# Side-chain swaps in a nanobody against RQC P-site tRNA stabilizing factor

The starting design is a nanobody (VHH) with no well-defined position on its target, RQC P-site tRNA stabilizing factor. All structures and binding changes here are computed predictions, not measurements.

Target sequence: MRIDKFLKNSRIIKRRTVAKEACEQGRVLVNGKIAKPGTLVNVGDIIEINFGTRTMKIEVLQLLEHVTKDNAHNMYNII

Starting binder: DVQLVESGGGLVQAGGSLRLSCAASGFIPNTLIMYWGRQAPGKGREWVSDILTSTGRTYYASSVKGRFTISRDNAKNTLYLQMNNLKPEDTALYYCVKAYIDNGSFGEVWGQGTQVTVSS

Structure prediction before any mutation:
Amino acid sequence: MRIDKFLKNSRIIKRRTVAKEACEQGRVLVNGKIAKPGTLVNVGDIIEINFGTRTMKIEVLQLLEHVTKDNAHNMYNII
Amino acid sequence: DVQLVESGGGLVQAGGSLRLSCAASGFIPNTLIMYWGRQAPGKGREWVSDILTSTGRTYYASSVKGRFTISRDNAKNTLYLQMNNLKPEDTALYYCVKAYIDNGSFGEVWGQGTQVTVSS
């Protein structure tokens, strides 16, 4: 799954265009490497998202195509 | 011009409760995350709790989980932190932060903070 779609589906970043911008600014890392919007992510990957002074670190648990508000958080675990 | 103003701090005995408020005085487009941090005297900043704006999901530092509750009132543009069973180690300057993207640029808005002092 593309990282920009993952961030949108997991609802960590509400809009896919905003997720793409975050990647282009170098704020998203996948397994320690700066991600492009099209970077593929898999179960077990570690994603870091830089919100300025707050860095959120997550592990990918599931790649869900059909998400709801209630199941989106099942896609990851905050470390 | 956007400002965050915290209130609700004060002096309280151990085991007591306080409710902090963080009122925003302007529009912040595309807010991604809102959080409470704290800074004890002579220590670095510590993240306390956050809320993702997209889902309303809340997360807590292990030191406060089960005692503190973050919430928001979107109609009042206000972020809250309910602090229960307060301990002397919770003594700190508490501040709120909103992180956002506006016109392709990342930004943060910071409050000045509200002092919480917990006596033994």
């Amino acid at each position: 799954m593309r990282i920009d779609k993952f961030l949108k589906n997991s609802r960590i970043i509400k809009r896919r265009t905003v997720a793409k911008e975050a990647c282009e600014q170098g704020r998203v890392l996948v397994n320690g490497k700066i991600a492009k919007p099209g970077t593929l992510v898999n179960v077990g990957d570690i994603i870091e998202i830089n919100f300025g002074t707050r860095t959120m670190k997550i592990e990918v648990l599931q790649l869900l195509e059909h998400v709801t508000k209630d199941n989106a958080h099942n896609m990851y675990n905050i470390i | 011009d956007v400002q965050l103003v915290e209130s609700g701090g004060g002096l309280v005995q151990a085991g007591g409760s306080l409710r902090l408020s963080c009122a925003a005085s302007g529009f912040i487009p595309n807010t991604l995350i809102m959080y409470w941090g704290r800074q004890a005297p002579g220590k670095g900043r510590e993240w306390v709790s956050d809320i993702l704006t997209s889902t309303g999901r809340t997360y807590y530092a292990s030191s406060v989980k089960g005692r503190f509750t973050i919430s928001r009132d979107n109609a009042k543009n206000t972020l809250y932190l309910q602090m229960n069973n307060l301990k002397p180690e919770d003594t700190a300057l508490y501040y709120c932060v909103k992180a956002y993207i506006d016109n392709g640029s990342f930004g943060e808005v910071w409050g000045q903070g509200t002092q919480v002092t917990v006596s033994s």

Residues are numbered sequentially along each chain, not by an antibody scheme. Each trial alters the template, the best design so far, and is compared with it.

## T31V

Could T31V give the binder a tighter hold? No, the predicted hold stays similar. The swap replaces a hydroxyl with a methyl group in CDR1, the first binding loop. Neither version has a reliable pose, and the template keeps Thr31.

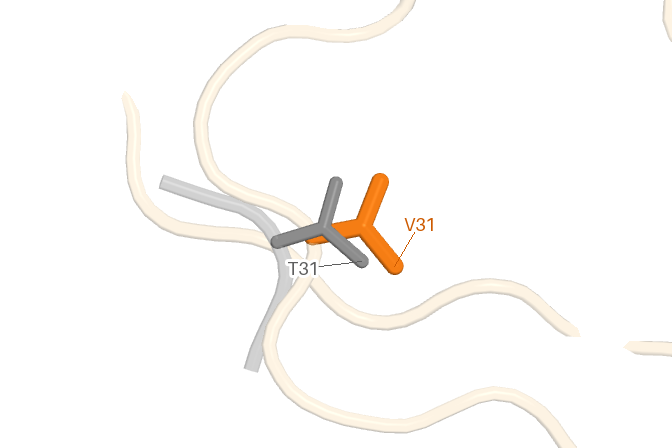
T31V, with the old side chain gray and the new one orange; target residues, blue in close-ups, are too distant to appear. Here and below, any dashes link polar atoms that lie close in one sampled model; a bond that most other predictions lack is treated as absent in the text.

## Y59Q

Would Y59Q be preferred over the template? No, the template is predicted to bind better. Glutamine keeps a polar group at this CDR2 position but gives up the aromatic ring. With neither version clearly placed, no particular contact explains the loss.

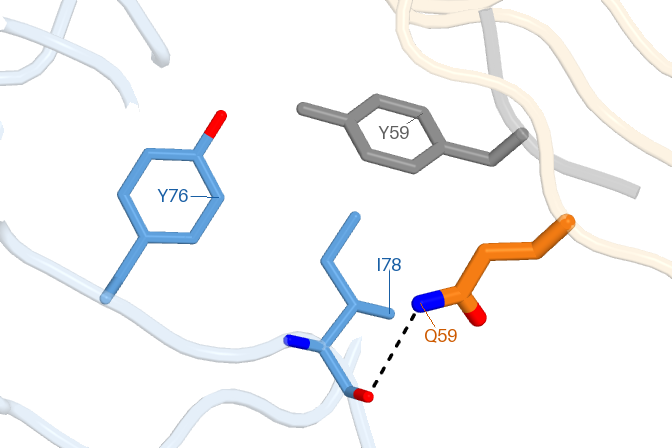
Y59Q beside target Tyr76 and Ile78.

## Y59R/S105E/E108D

After Y59R/S105E/E108D, how well does the nanobody bind? It is expected to bind less well. CDR2 gains a positive charge, while CDR3 gains one acidic side chain and has another shortened. The pose remains uncertain, and the three effects cannot be separated.

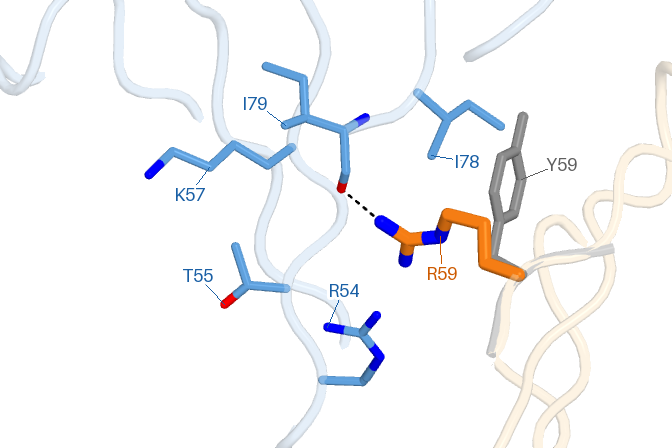
Y59R near target Arg54, Lys57 and Ile78, with the old binder laid onto the new pose.

## N30D/I33L

Suppose N30D/I33L is introduced into CDR1. What happens to binding? Little change is predicted, although this variant does take a definite pose. Its Asp30 forms a salt bridge with target Arg15, and Leu33 rests against target Phe51 and Arg54. These plausible contacts bring no overall gain, so the template stays.

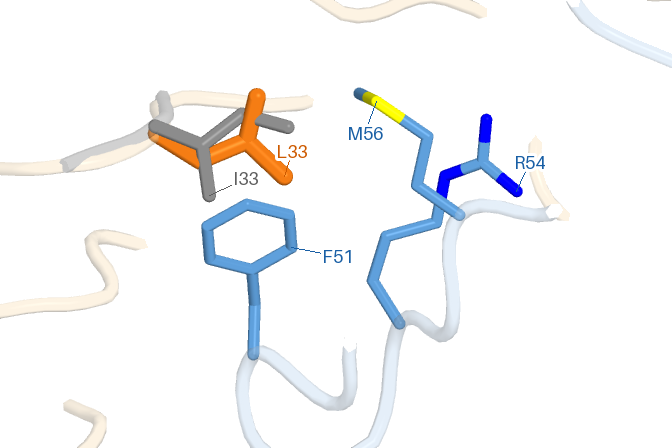
I33L with target Phe51, Arg54 and Met56.

## I33W

Could I33W tighten the hold? No, the modelled hold is looser. A bulky indole may be harder to accommodate in CDR1 than isoleucine, but neither design is placed reliably enough to confirm that.

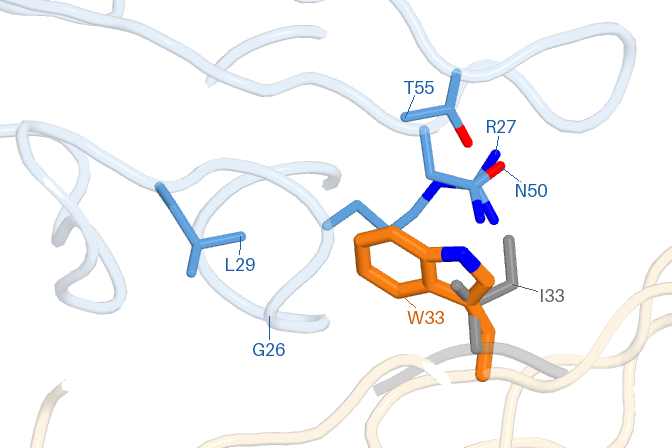
I33W near target Arg27, Leu29 and Asn50, with the old binder laid onto the new pose.

## N30L/Y59F/A99G

Would N30L/Y59F/A99G engage the target better? No, the prediction favors the template. CDR1 becomes more hydrophobic, CDR2 loses a hydroxyl and CDR3 loses a methyl group. Without a settled pose, the cause stays open.

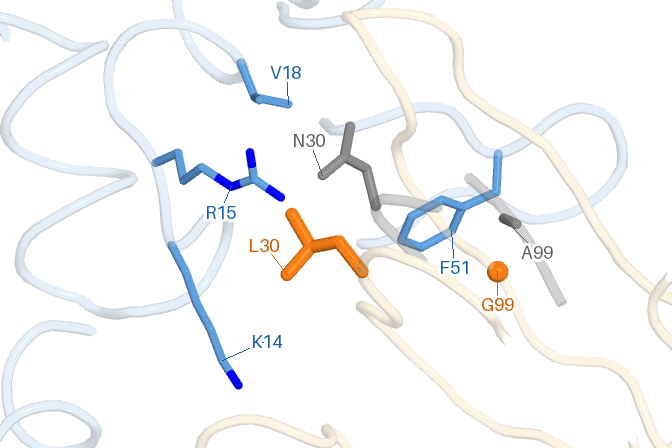
N30L and A99G with target Lys14, Arg15, Val18 and Phe51.

## N30W

How well does the nanobody bind after N30W? Less well, by the prediction. A large aromatic ring replaces a small polar amide in CDR1, and there are no dependable contacts to explain the decline.

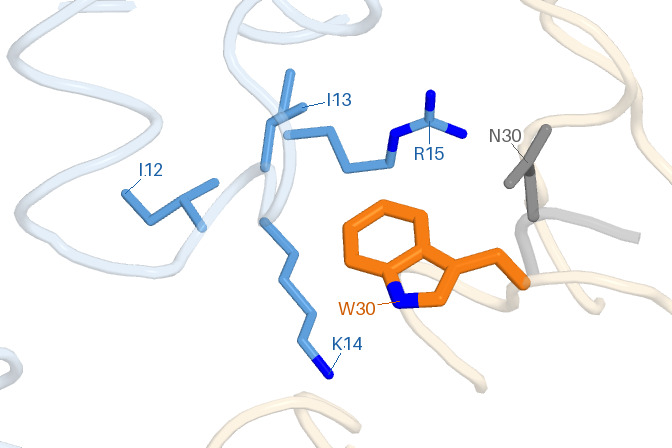
N30W beside target Ile12, Ile13, Lys14 and Arg15.

## E108F

Suppose E108F is made in CDR3. What happens to binding? It is expected to weaken. Phenylalanine cannot accept hydrogen bonds as glutamate does, which may matter, though both poses are uncertain.

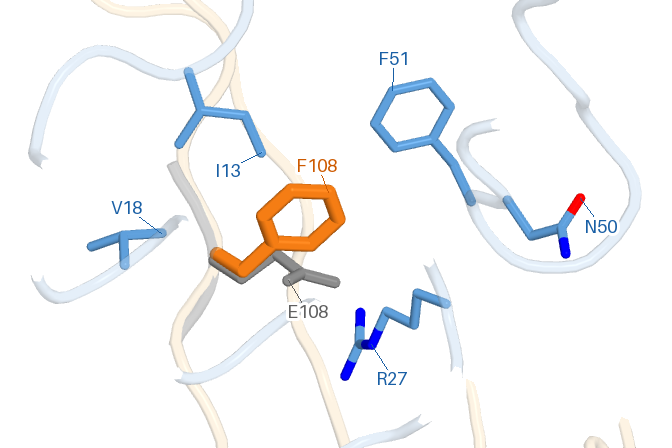
E108F near target Val18, Arg27 and Phe51, with the old binder laid onto the new pose.

## M34E/S54D/S105R

Could M34E/S54D/S105R give a tighter hold? Yes, a tighter hold is predicted, along with a well-defined pose. In CDR2, Asp54 forms a salt bridge with target Arg11, lies against target Lys14 and makes a backbone hydrogen bond to target Lys69. Glu34 in CDR1 has no steady target partner, and Arg105 in CDR3 only grazes target Gln25.

An acid facing this basic patch is an appealing explanation, but the trial does not isolate it. All three swaps enter the template.

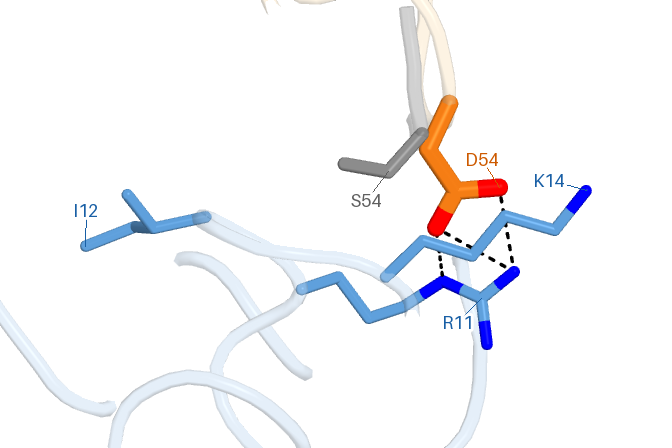
S54D with target Arg11, Ile12 and Lys14.

## T55Q/G104K

Would T55Q/G104K be preferred over the new template? No, neither is predicted to bind better. In CDR2, Gln55 keeps threonine's contact with target Arg11 and adds hydrogen bonds to the target's Ser10 backbone and Tyr76. In CDR3, Lys104 keeps glycine's backbone hydrogen bond to target Gln25 and reaches target Glu21.

Binder Asn30, Leu52 and Ile101 also gain contacts. The cost of ordering and desolvating longer polar side chains may offset these additions, and neither swap is kept.

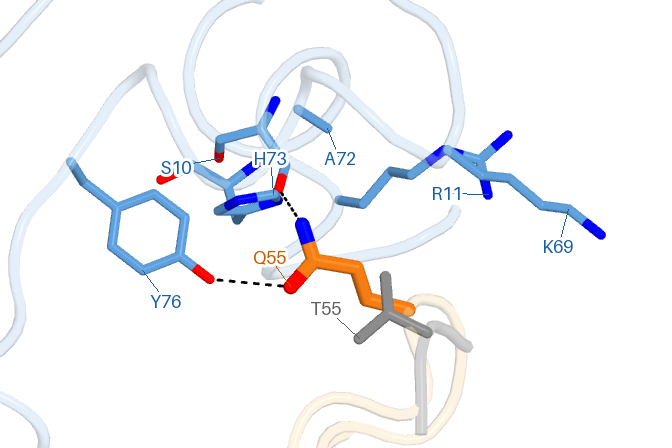
T55Q with target Ser10, Arg11 and Tyr76 among its neighbors.

## I33L/Y35R

After I33L/Y35R in CDR1, how well does the nanobody bind? Far less well in the model, and its pose becomes uncertain. In the template, Ile33 meets target Phe51, while Tyr35 hydrogen-bonds to target Thr53 and lies against target Arg54.

Arginine at 35 would bring like charges together. That makes it the likelier culprit, since Leu33 appears in an earlier neutral variant, though on a different background.

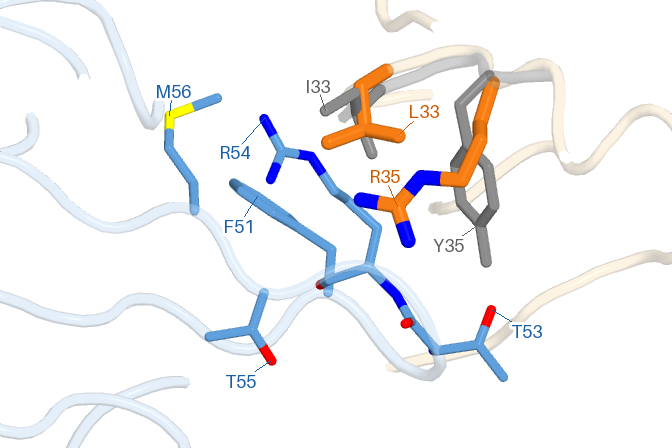
Y35R and I33L near target Phe51, Thr53 and Arg54, with the variant laid onto the earlier pose.

## D54S/R105S/E108D

Suppose D54S/R105S/E108D is introduced. What happens to binding? It is predicted to weaken, and the pose loses definition. Restoring the serines removes the charge that pairs with target Arg11 and the arginine that brushes target Gln25. Shortening binder Glu108 may also cost its hydrogen bond to the backbone of target Thr53. Any of these could contribute.

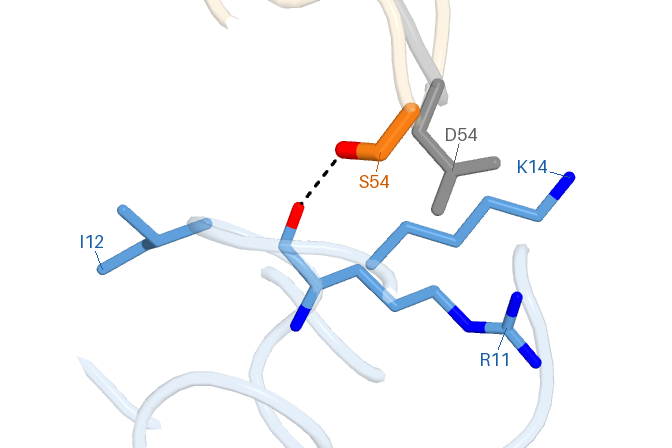
D54S beside target Arg11, Ile12 and Lys14.

## D54P/E108D

Could D54P/E108D tighten the hold? No, the computed hold loosens, with no reliable placement. Proline cannot replace the salt bridge from binder Asp54 to target Arg11, and it constrains a backbone that bonds to target Lys69. E108D again shortens the side chain reaching target Thr53, so the blame cannot be assigned.

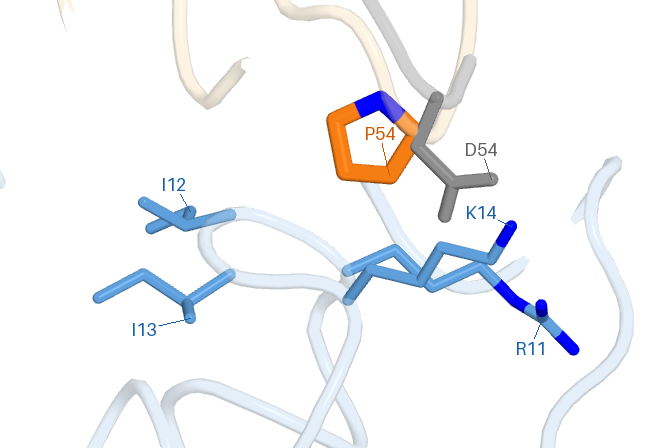
D54P with target Arg11, Ile12, Ile13 and Lys14.

## I101F

Would I101F be preferred for engaging the target? Yes, it is predicted to bind far better. Ile101 in CDR3 touches target Val18, whereas phenylalanine spans both Val18 and Glu21, probably covering that helix face more fully.

The interface also adjusts elsewhere. Binder Leu52 gains contact with target Ile12 and Met56, and binder Phe106 trades target Phe51 for Val18. This single swap earns the credit and joins the template.

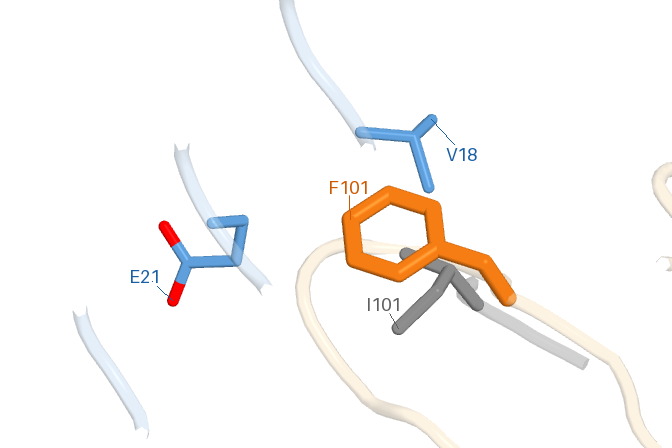
I101F with target Val18 and Glu21.

## T31V/T53S

After T31V/T53S, how well does the nanobody bind? Better than before, according to the prediction. Neither position 31 in CDR1 nor 53 in CDR2 steadily touches the target, before or after, so contacts do not explain the gain. T31V alone changes little in the starting design, but it may act differently here. Both swaps are carried forward.

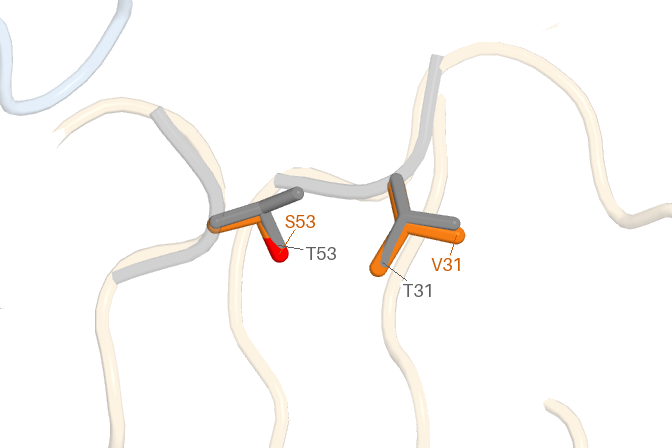
T31V and T53S, with no target residue near enough to draw.

## I33S/F101I/E108Y

Suppose I33S/F101I/E108Y is made. What happens to binding? A large loss is predicted, and the pose is no longer clear. Serine shrinks the hydrophobic side chain facing target Phe51, and F101I removes the ring over target Val18 and Glu21. Tyrosine replaces a glutamate that fits against target Gly52 and hydrogen-bonds to both the backbone and side chain of target Thr53. Each swap could do harm, in unknown shares.

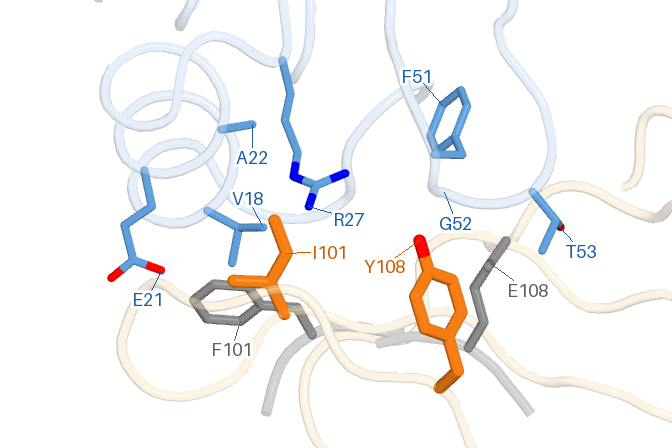
E108Y and F101I near target Val18, Glu21, Gly52 and Thr53.

## N30W/F106Q

Could N30W/F106Q give a tighter hold? No, the predicted hold is far looser and the placement unreliable. Binder Asn30 only skims target Val18, but Phe106 in CDR3 nestles among target Val18, Glu21, Ala22, Gln25 and Arg27. Polar glutamine probably fills that site poorly, although N30W, unfavorable by itself in the starting design, may share the blame.

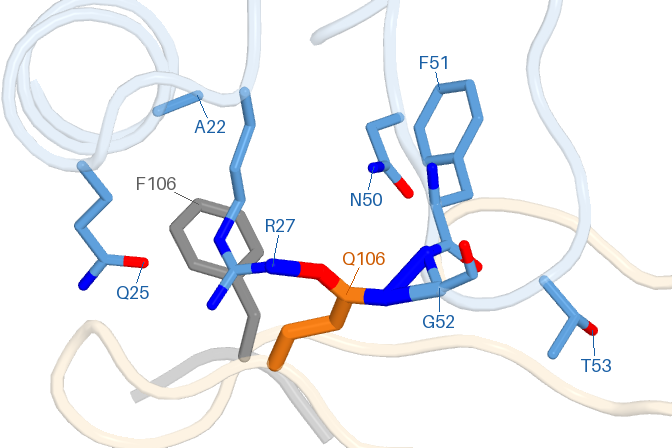
F106Q near target Ala22, Gln25, Arg27 and Phe51.

## I33Y/D50Q/L52W

Would I33Y/D50Q/L52W be preferred over the template? No, the template is modelled to bind far better, and the variant has no settled pose. In CDR2, Gln50 lacks the charge for aspartate's salt bridge to target Arg54. The larger rings may also crowd the places where binder Ile33 meets target Phe51 and binder Leu52 meets target Ile12 and Met56.

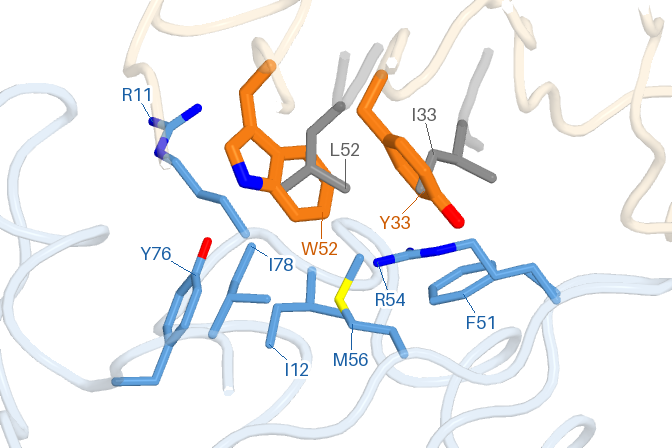
L52W and I33Y near target Ile12, Phe51, Arg54 and Met56.

## I33E

How well does the nanobody bind after I33E? It is expected to bind far less well, and it cannot be placed with confidence. Binder Ile33 rests on target Phe51. Burying a carboxylate against that nonpolar ring would probably cost hydration with little in return.

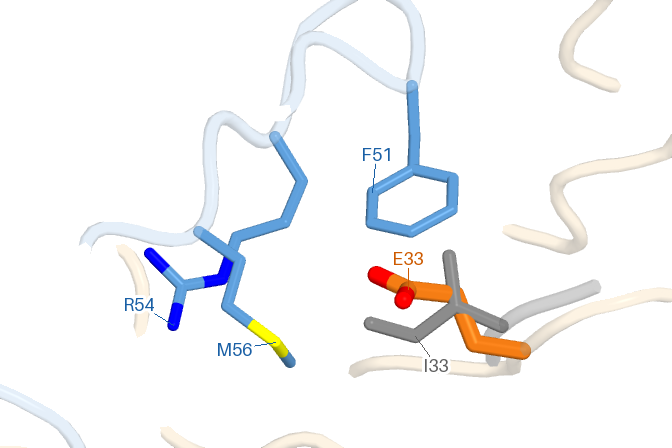
I33E near target Phe51, Arg54 and Met56, with the variant laid onto the earlier pose.

## The resulting design

The best design carries T31V/M34E/T53S/S54D/I101F/S105R. It has a confidently modelled interface and is predicted to bind far better than the start.

Its sequence: DVQLVESGGGLVQAGGSLRLSCAASGFIPNVLIEYWGRQAPGKGREWVSDILSDTGRTYYASSVKGRFTISRDNAKNTLYLQMNNLKPEDTALYYCVKAYFDNGRFGEVWGQGTQVTVSS

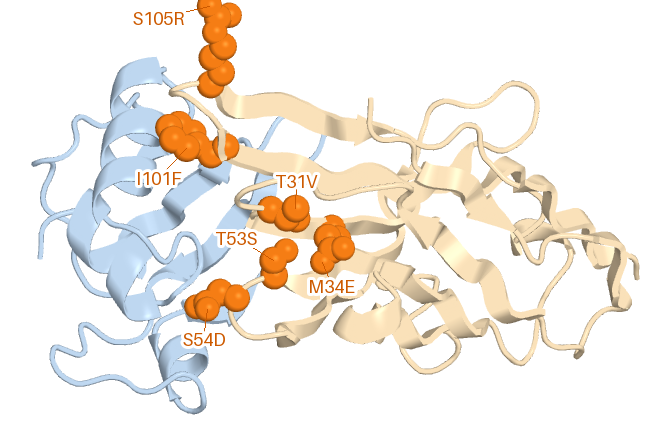
The whole complex, with the target pale blue, the binder pale orange and side chains that differ from the start as orange spheres.

## What this target wants from a binder

The predictions favor aromatic side chains in CDR3 against the target helix bearing Val18, Glu21, Ala22 and Gln25. Binder Phe101 has the clearest support, and Phe106 covers the adjoining surface. Binder Leu32, Ile33 and Ala99 gather around target Phe51, while Leu52 meets target Ile12 and Met56. Modest aliphatic side chains appear to suit these sites.

Around this hydrophobic center, the favored design matches polar partners. Binder Asp54 and Asp50 pair with target Arg11 and Arg54, respectively. Binder Tyr35 and Glu108 hydrogen-bond to target Thr53, and Tyr59 lies across target Met56, Tyr76 and Ile78. Support for the two aspartates and Tyr35 comes only from contacts and combined swaps.

Single swaps argue against glutamate at binder position 33 and, on the starting background, against tryptophan at 30 or 33, glutamine at 59 and phenylalanine at 108. Combined swaps suggest caution with arginine at 35, glutamine at 106, a shorter acid at 108, or removing the charge at 50 or 54. Extra contacts alone, such as those of Gln55 and Lys104, need not improve predicted binding.